# A nanobody against YafQ, side chain by side chain

Our target was a bacterial YafQ family toxin from a type II toxin-antitoxin system.

Target sequence: MRRAKYTTRFSKDLKREGKSPNNKELELRLQPIIDLLCEDQELPPQLHDHALIGEFLGWRELHVKPDLLLIYKKVGEEWLELLRLGSHSEIFG

Starting nanobody, numbered sequentially rather than by an antibody scheme: QLQLVESGGGLVQPGGSLRLSCEASGFDFSGNTMGWYRQAPGKQRELVAFIRSSGSTNYADSVKGRFTISRDNAKNTVYLQMNSLRPEDTAIYYCATAMLDYSSPDPVKSYWGKGTPVTVSS

Every structure here was predicted, and every effect was computed from the modelled interface, not measured.

## CDR3 and its partners across the binding face

We begin with p.Pro107Gly, in CDR3, where the proline rested against the target's Pro44, Gln46 and Leu47. The modelled interface improved, and this became the parent sequence, the design on which further candidates were built. Glycine only grazed target Pro44 and Gln46. Elsewhere, binder Arg52 gained a hydrogen bond to target Tyr6, while binder Thr33 lost its bonds to target Asp35. Perhaps a more flexible loop let the whole face resettle.

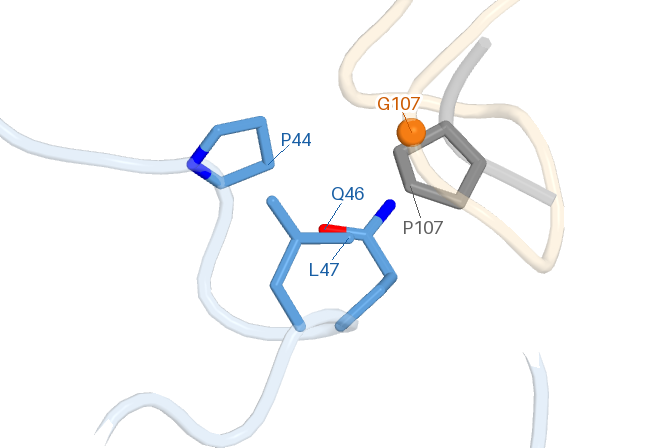
Here is p.Pro107Gly beside target Pro44, Gln46 and Leu47, with the old side chain gray, the new residue orange and the target blue. Throughout, dashed lines are the polar contacts of just the one model drawn; the text goes by what most predictions agree on, which may be fewer bonds.

Next came p.Arg52Leu, p.Val108Asp and p.Ser110Tyr. Arg52, in CDR2, hydrogen-bonded to target Tyr6 and Gln31. In CDR3, Val108 lay against target Arg29 and Ile33, and both its backbone and Ser110 bonded to that arginine. Computed binding went down sharply, and no reliable pose emerged. A charge beside the nonpolar Ile33 may have been costly, but the three effects could not be separated.

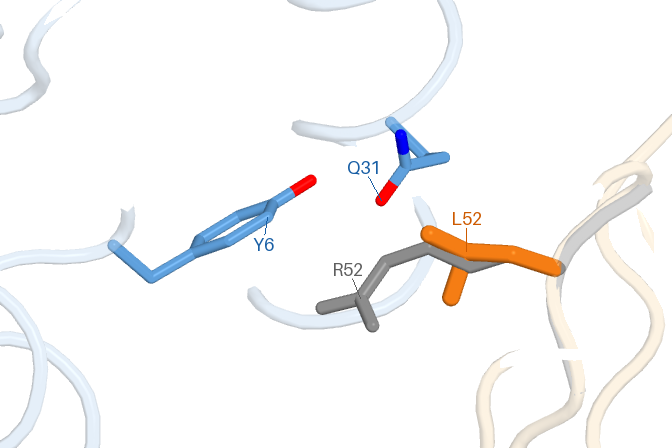
The p.Arg52Leu replacement is laid onto the parent's pose near target Tyr6 and Gln31.

Another candidate combined p.Thr33Leu, p.Ala96Val and p.Val108Thr. Thr33, in CDR1, touched target Leu28 and Gln31; Ala96, in CDR3, just reached that leucine; and Val108 met target Arg29 and Ile33. It scored far below the parent sequence. Leu33 kept only Gln31, Val96 pressed on Leu28, and Thr108 bonded to Arg29 but left Ile33. Lost nonpolar contact plausibly contributed.

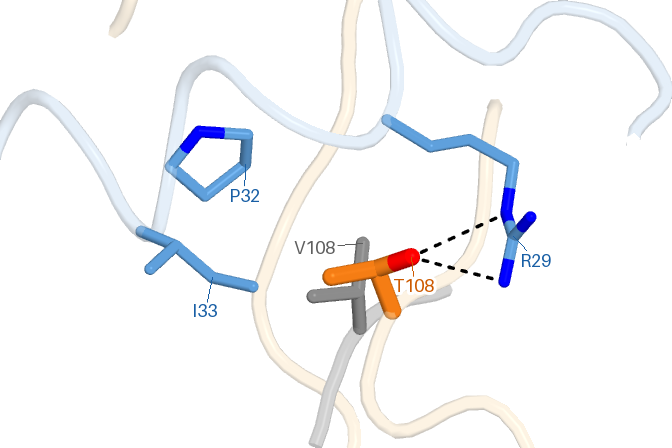
We see p.Val108Thr with target Arg29, Pro32 and Ile33.

What about p.Thr33Asp, p.Arg52Phe and p.Ser110Asp? The threonine had sat against target Leu28 and Gln31, the arginine had bonded to Tyr6 and Gln31, and the serine to Arg29. The modelled interface deteriorated badly. The nanobody could not be placed with confidence, so there were no new contacts to explain why.

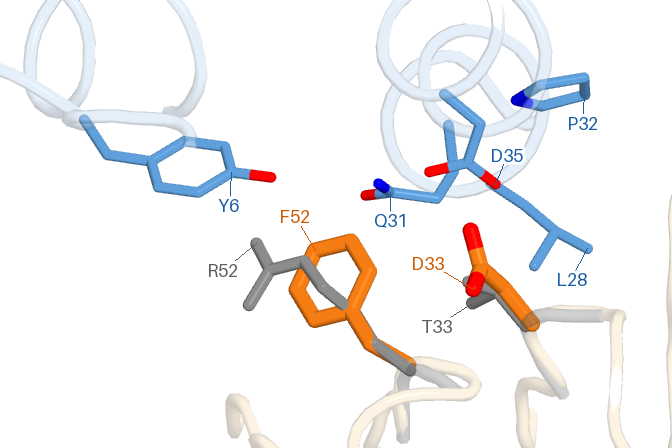
Overlaid on the parent's pose, p.Arg52Phe and p.Thr33Asp appear with target Tyr6, Leu28, Gln31 and Asp35.

Then came p.Arg52Gln, p.Ala96Leu and p.Gly107Ser, changing the partner of target Tyr6 and Gln31 and two small residues that skimmed target Leu28, Pro44 and Gln46. This candidate was predicted to bind worse. Gln52 held only Gln31, and Ser107 bonded to Gln46. Leu96 reached target Glu25 and Leu28, while binder Tyr37 lost that leucine, so the added bulk may have displaced an existing contact.

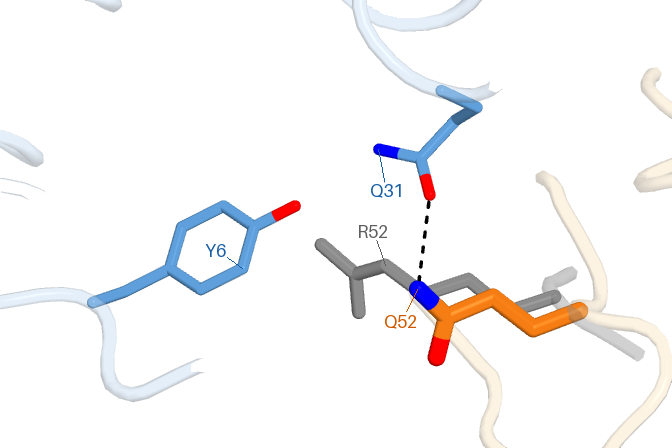
The view shows p.Arg52Gln beside target Tyr6 and Gln31.

The following candidate carried p.Thr33Asp, p.Ala98Val and p.Tyr102Thr. Thr33 met target Leu28 and Gln31. In CDR3, Ala98 nestled among target Leu28, Arg29 and Pro32, while Tyr102 covered target Pro44 and Pro45 and made a backbone bond to Gln46. Computed binding went down steeply, leaving no trustworthy pose. Crowding at 98, the missing ring or the new charge could each have mattered.

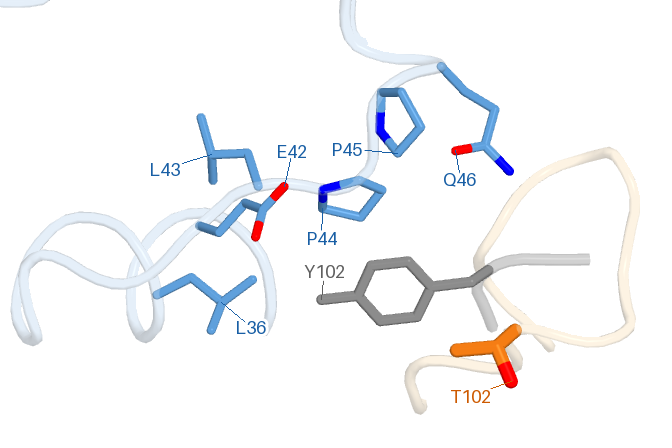
On the parent's pose, p.Tyr102Thr is shown near target Pro44, Pro45 and Gln46.

Within CDR3, p.Ser103Pro, p.Gly107Tyr and p.Val108Gly came together. Ser103 brushed target Gln46, Gly107 brushed Pro44 and Gln46, and Val108 leaned on Arg29 and Ile33. The result scored far below the parent sequence, with its placement uncertain. Proline and glycine change which shapes a backbone prefers, so the loop may have lost its conformation.

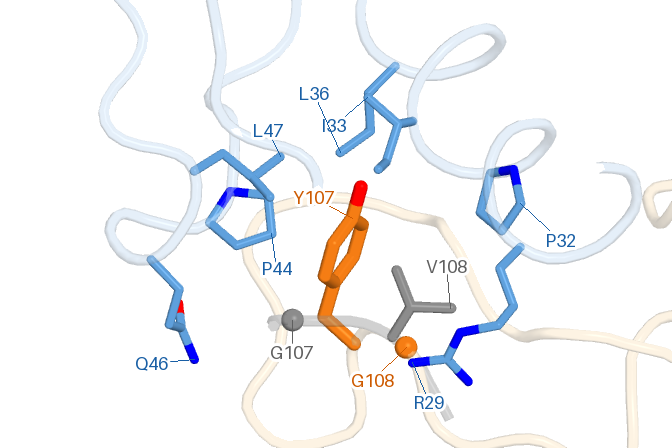
Here p.Val108Gly and p.Gly107Tyr are superimposed on the parent's pose, by target Arg29, Ile33, Pro44 and Gln46.

Now consider p.Gly35Pro, p.Arg52Lys and p.Val108Gly. Gly35, in CDR1, lightly touched target Leu28, Arg52 bonded to target Tyr6 and Gln31, and Val108 met target Arg29 and Ile33. This candidate was predicted to bind much worse and gave no dependable pose. Proline may have distorted its strand, or the valine may have been missed.

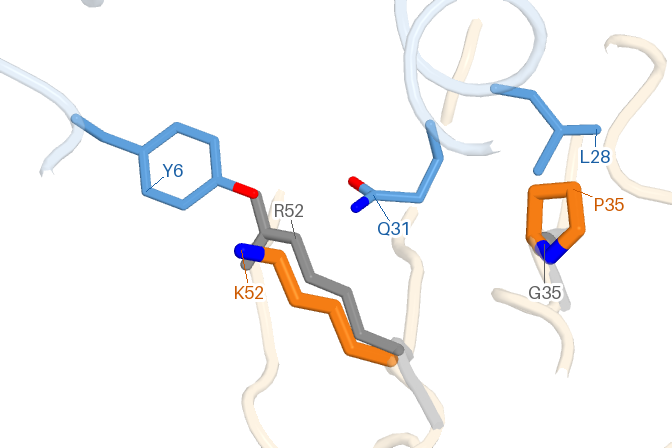
The parent's pose carries p.Arg52Lys and p.Gly35Pro beside target Tyr6, Leu28 and Gln31.

## Along the target helix bearing Leu28 and Pro32

A single replacement, p.Ala96Trp, changed the alanine that scarcely reached target Leu28. The modelled interface deteriorated. Tryptophan contacted target Leu28 and Gln31, but the pose shifted, and the binder's framework lost touch with target Pro21 and Glu27. The ring apparently made room for itself at the expense of other contacts.

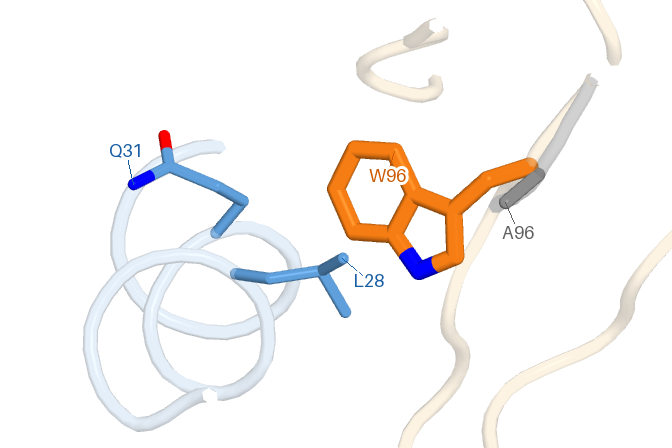
With the old binder laid onto the new pose, p.Ala96Trp appears by target Leu28 and Gln31.

With p.Leu100Ile, the change fell on a CDR3 leucine lying across target Pro32, Leu36 and Pro44. Computed binding went up, and the replacement was carried forward. Isoleucine kept those partners and added target Ile33. Moving the branch closer to the backbone probably suited the shape of this nonpolar patch.

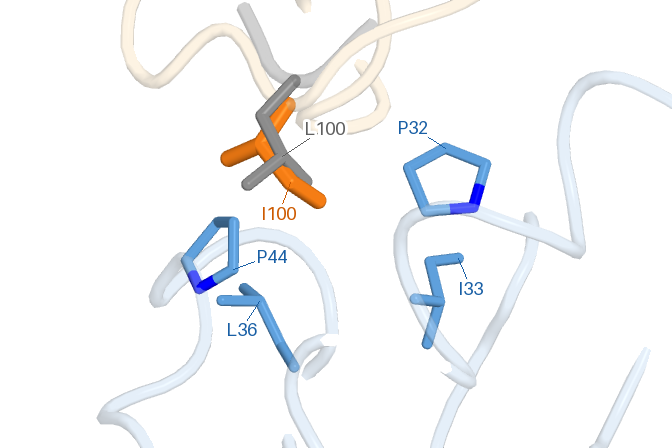
Target Pro32, Ile33, Leu36 and Pro44 are drawn around p.Leu100Ile.

Next were p.Ser53Lys, p.Met99Leu and p.Ser110Val. Ser53, in CDR2, had no steady partner; Met99, in CDR3, grazed target Pro32; and Ser110 bonded to target Arg29. The candidate scored above the parent sequence and took its place. Lys53 formed a salt bridge with target Glu39, Leu99 still only grazed Pro32, and Val110 settled against target Glu25 and Arg29, though Ile100 lost target Ile33. Valine may have suited the hydrocarbon stems of those charged residues, but it was never tested alone.

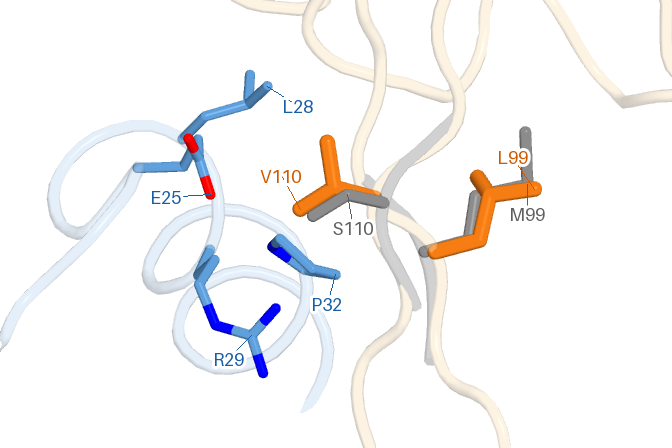
We see p.Ser110Val and p.Met99Leu with target Glu25, Leu28, Arg29 and Pro32.

Another CDR3 candidate joined p.Pro105Asp, p.Gly107Pro and p.Val110Glu. Pro105 skimmed target Gln46, Gly107 skimmed Pro44 and Gln46, and Val110 rested on Glu25 and Arg29. The modelled interface deteriorated greatly. Glu110 made a salt bridge with Arg29 and Pro107 recovered its original contacts, but binder Arg52 lost target Tyr6. Restoring proline may have undone the earlier gain, although the new acids could share the blame.

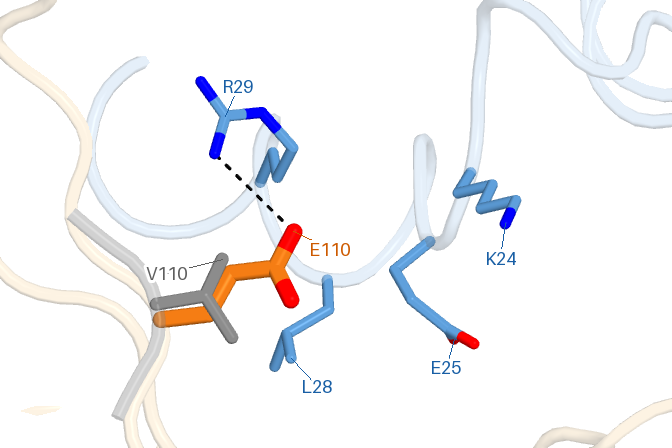
This view places p.Val110Glu among target Lys24, Glu25, Leu28 and Arg29.

## The salt bridges to target Glu39 and Arg29

The reversion p.Lys53Ser removed the lysine paired with target Glu39. Computed binding stayed about the same, and the parent sequence kept Lys53. Serine found no steady partner, which suggests that the bridge added little and that the earlier gain owed more to position 99, 110 or both.

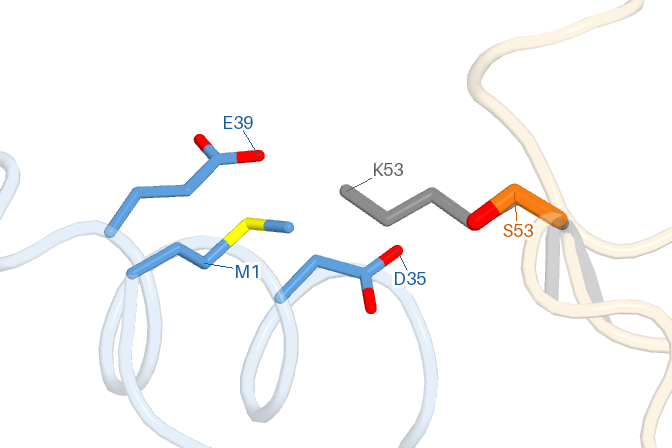
Here p.Lys53Ser is drawn with target Met1, Asp35 and Glu39.

In CDR3, p.Asp106Gln replaced an aspartate that formed a salt bridge with target Arg29 and touched Lys65. It scored about level with the parent sequence and was not kept. Glutamine hydrogen-bonded to Arg29 and still touched Lys65, so a neutral polar partner seemed sufficient.

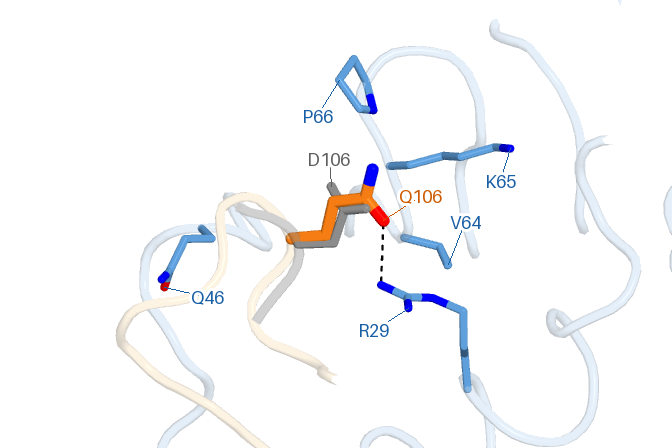
Target Arg29, Gln46 and Lys65 accompany p.Asp106Gln.

## Around target Gln31 and Ile33

Back in CDR1, p.Gly35Arg changed the glycine that lightly touched target Leu28. This candidate was predicted to bind far worse. Arginine lay against Leu28, but binder Tyr37, Leu47 and Phe50 lost their respective contacts with target Glu25, Glu27 and Gln31. There was probably too little room for a long, charged side chain.

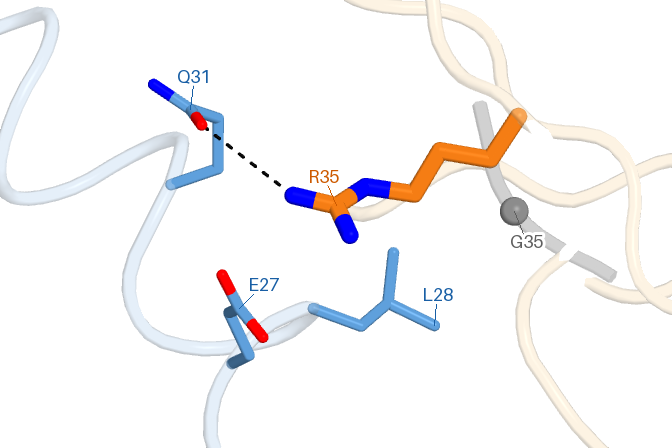
We see p.Gly35Arg beside target Glu27, Leu28 and Gln31.

Then p.Arg52Gln returned on its own, replacing the arginine bonded to target Tyr6 and Gln31. Computed binding hardly moved, and arginine stayed. Glutamine kept only the Gln31 bond, so neither the charge nor the Tyr6 contact appeared essential. The earlier loss with this replacement more likely came from Leu96 or Ser107.

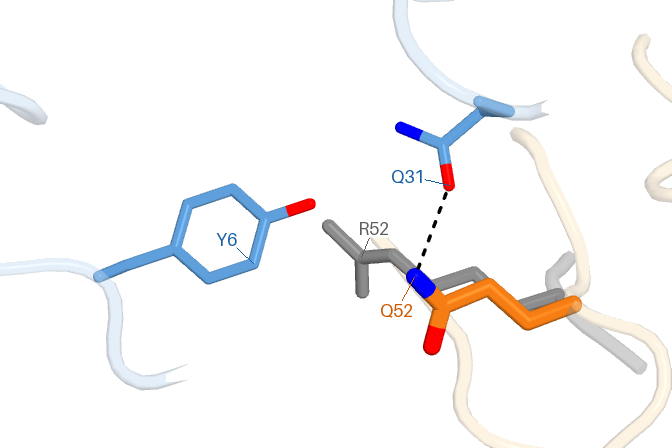
Target Tyr6 and Gln31 are shown with p.Arg52Gln.

At the same position, p.Arg52Tyr exchanged that partner of target Tyr6 and Gln31 for an aromatic ring. It scored below the parent sequence. Tyrosine leaned on Gln31 but bonded to target Glu27 instead, and binder Tyr37, Leu47 and Phe50 each lost a contact with the helix. A rigid ring perhaps fitted less easily than flexible arginine or glutamine.

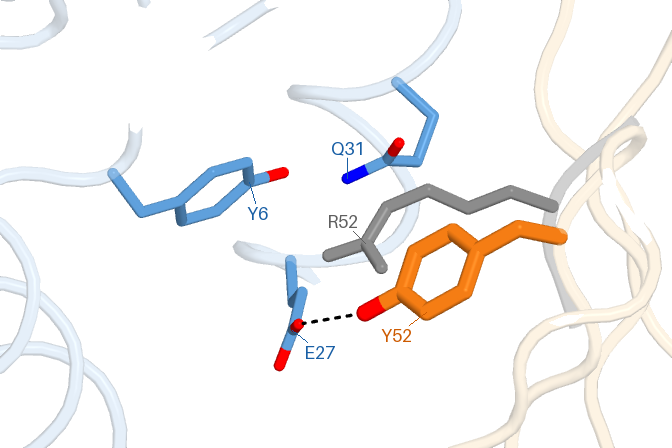
Here p.Arg52Tyr appears with target Tyr6, Glu27 and Gln31.

In CDR3, p.Val108Trp replaced the valine that touched target Arg29, Pro32 and Ile33 and bonded to Arg29 through its backbone. Computed binding went down a long way. Tryptophan still touched Arg29 and bonded to the backbone of target Val64, but gave up Pro32, Ile33 and the original hydrogen bond. It was probably too large for the valine's niche.

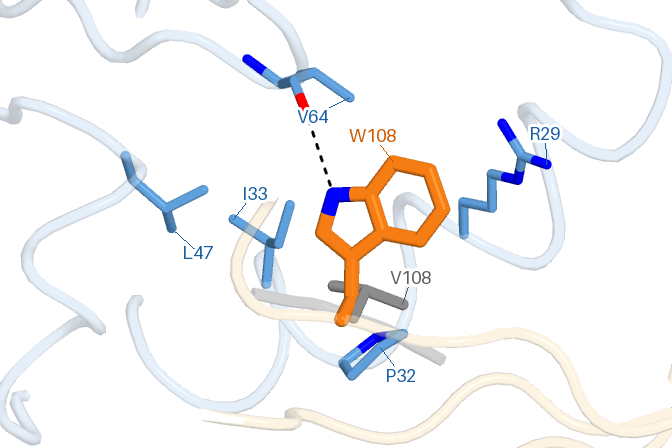
This view shows p.Val108Trp with target Arg29, Pro32, Ile33 and Val64.

## The whole interface

The best design carried p.Ser53Lys, p.Met99Leu, p.Leu100Ile, p.Pro107Gly and p.Ser110Val, and was predicted to bind far better than the start, with a confidently modelled interface.

Final sequence: QLQLVESGGGLVQPGGSLRLSCEASGFDFSGNTMGWYRQAPGKQRELVAFIRKSGSTNYADSVKGRFTISRDNAKNTVYLQMNSLRPEDTAIYYCATALIDYSSPDGVKVYWGKGTPVTVSS

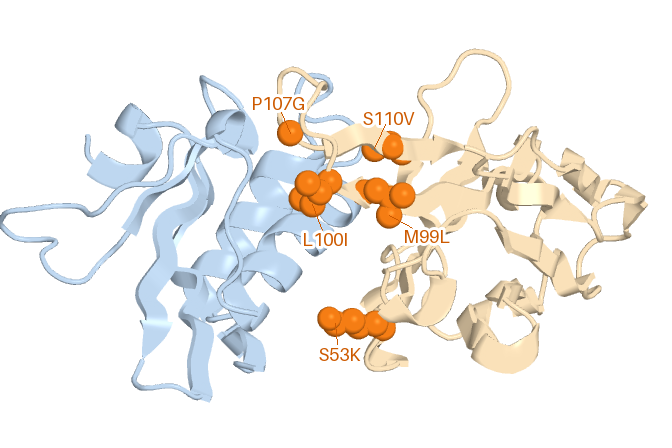
The whole final complex shows the target in pale blue, the binder in pale orange and the side chains that differ from the start as orange spheres.

So what did this target want? The predictions favored compact nonpolar side chains along its helix from Glu25 to Leu36: isoleucine at binder position 100, valine at 108 and, less certainly, valine at 110. They preferred glycine at 107 and small residues at 35 and 96, opposite target Leu28. Binder Tyr37, Phe50, Ala98 and Trp112 also lined that helix, while Tyr102 covered target Pro44 and Pro45, though none was tested alone.

Among the polar contacts, a hydrogen bond seemed enough, with arginine or glutamine at 52 for target Gln31, and aspartate or glutamine at 106 for target Arg29. The salt bridge from 53 looked optional. The predictions argued against bulk at 35, 96 and 108, an aromatic ring at 52 and proline at 107, even where these made contacts of their own.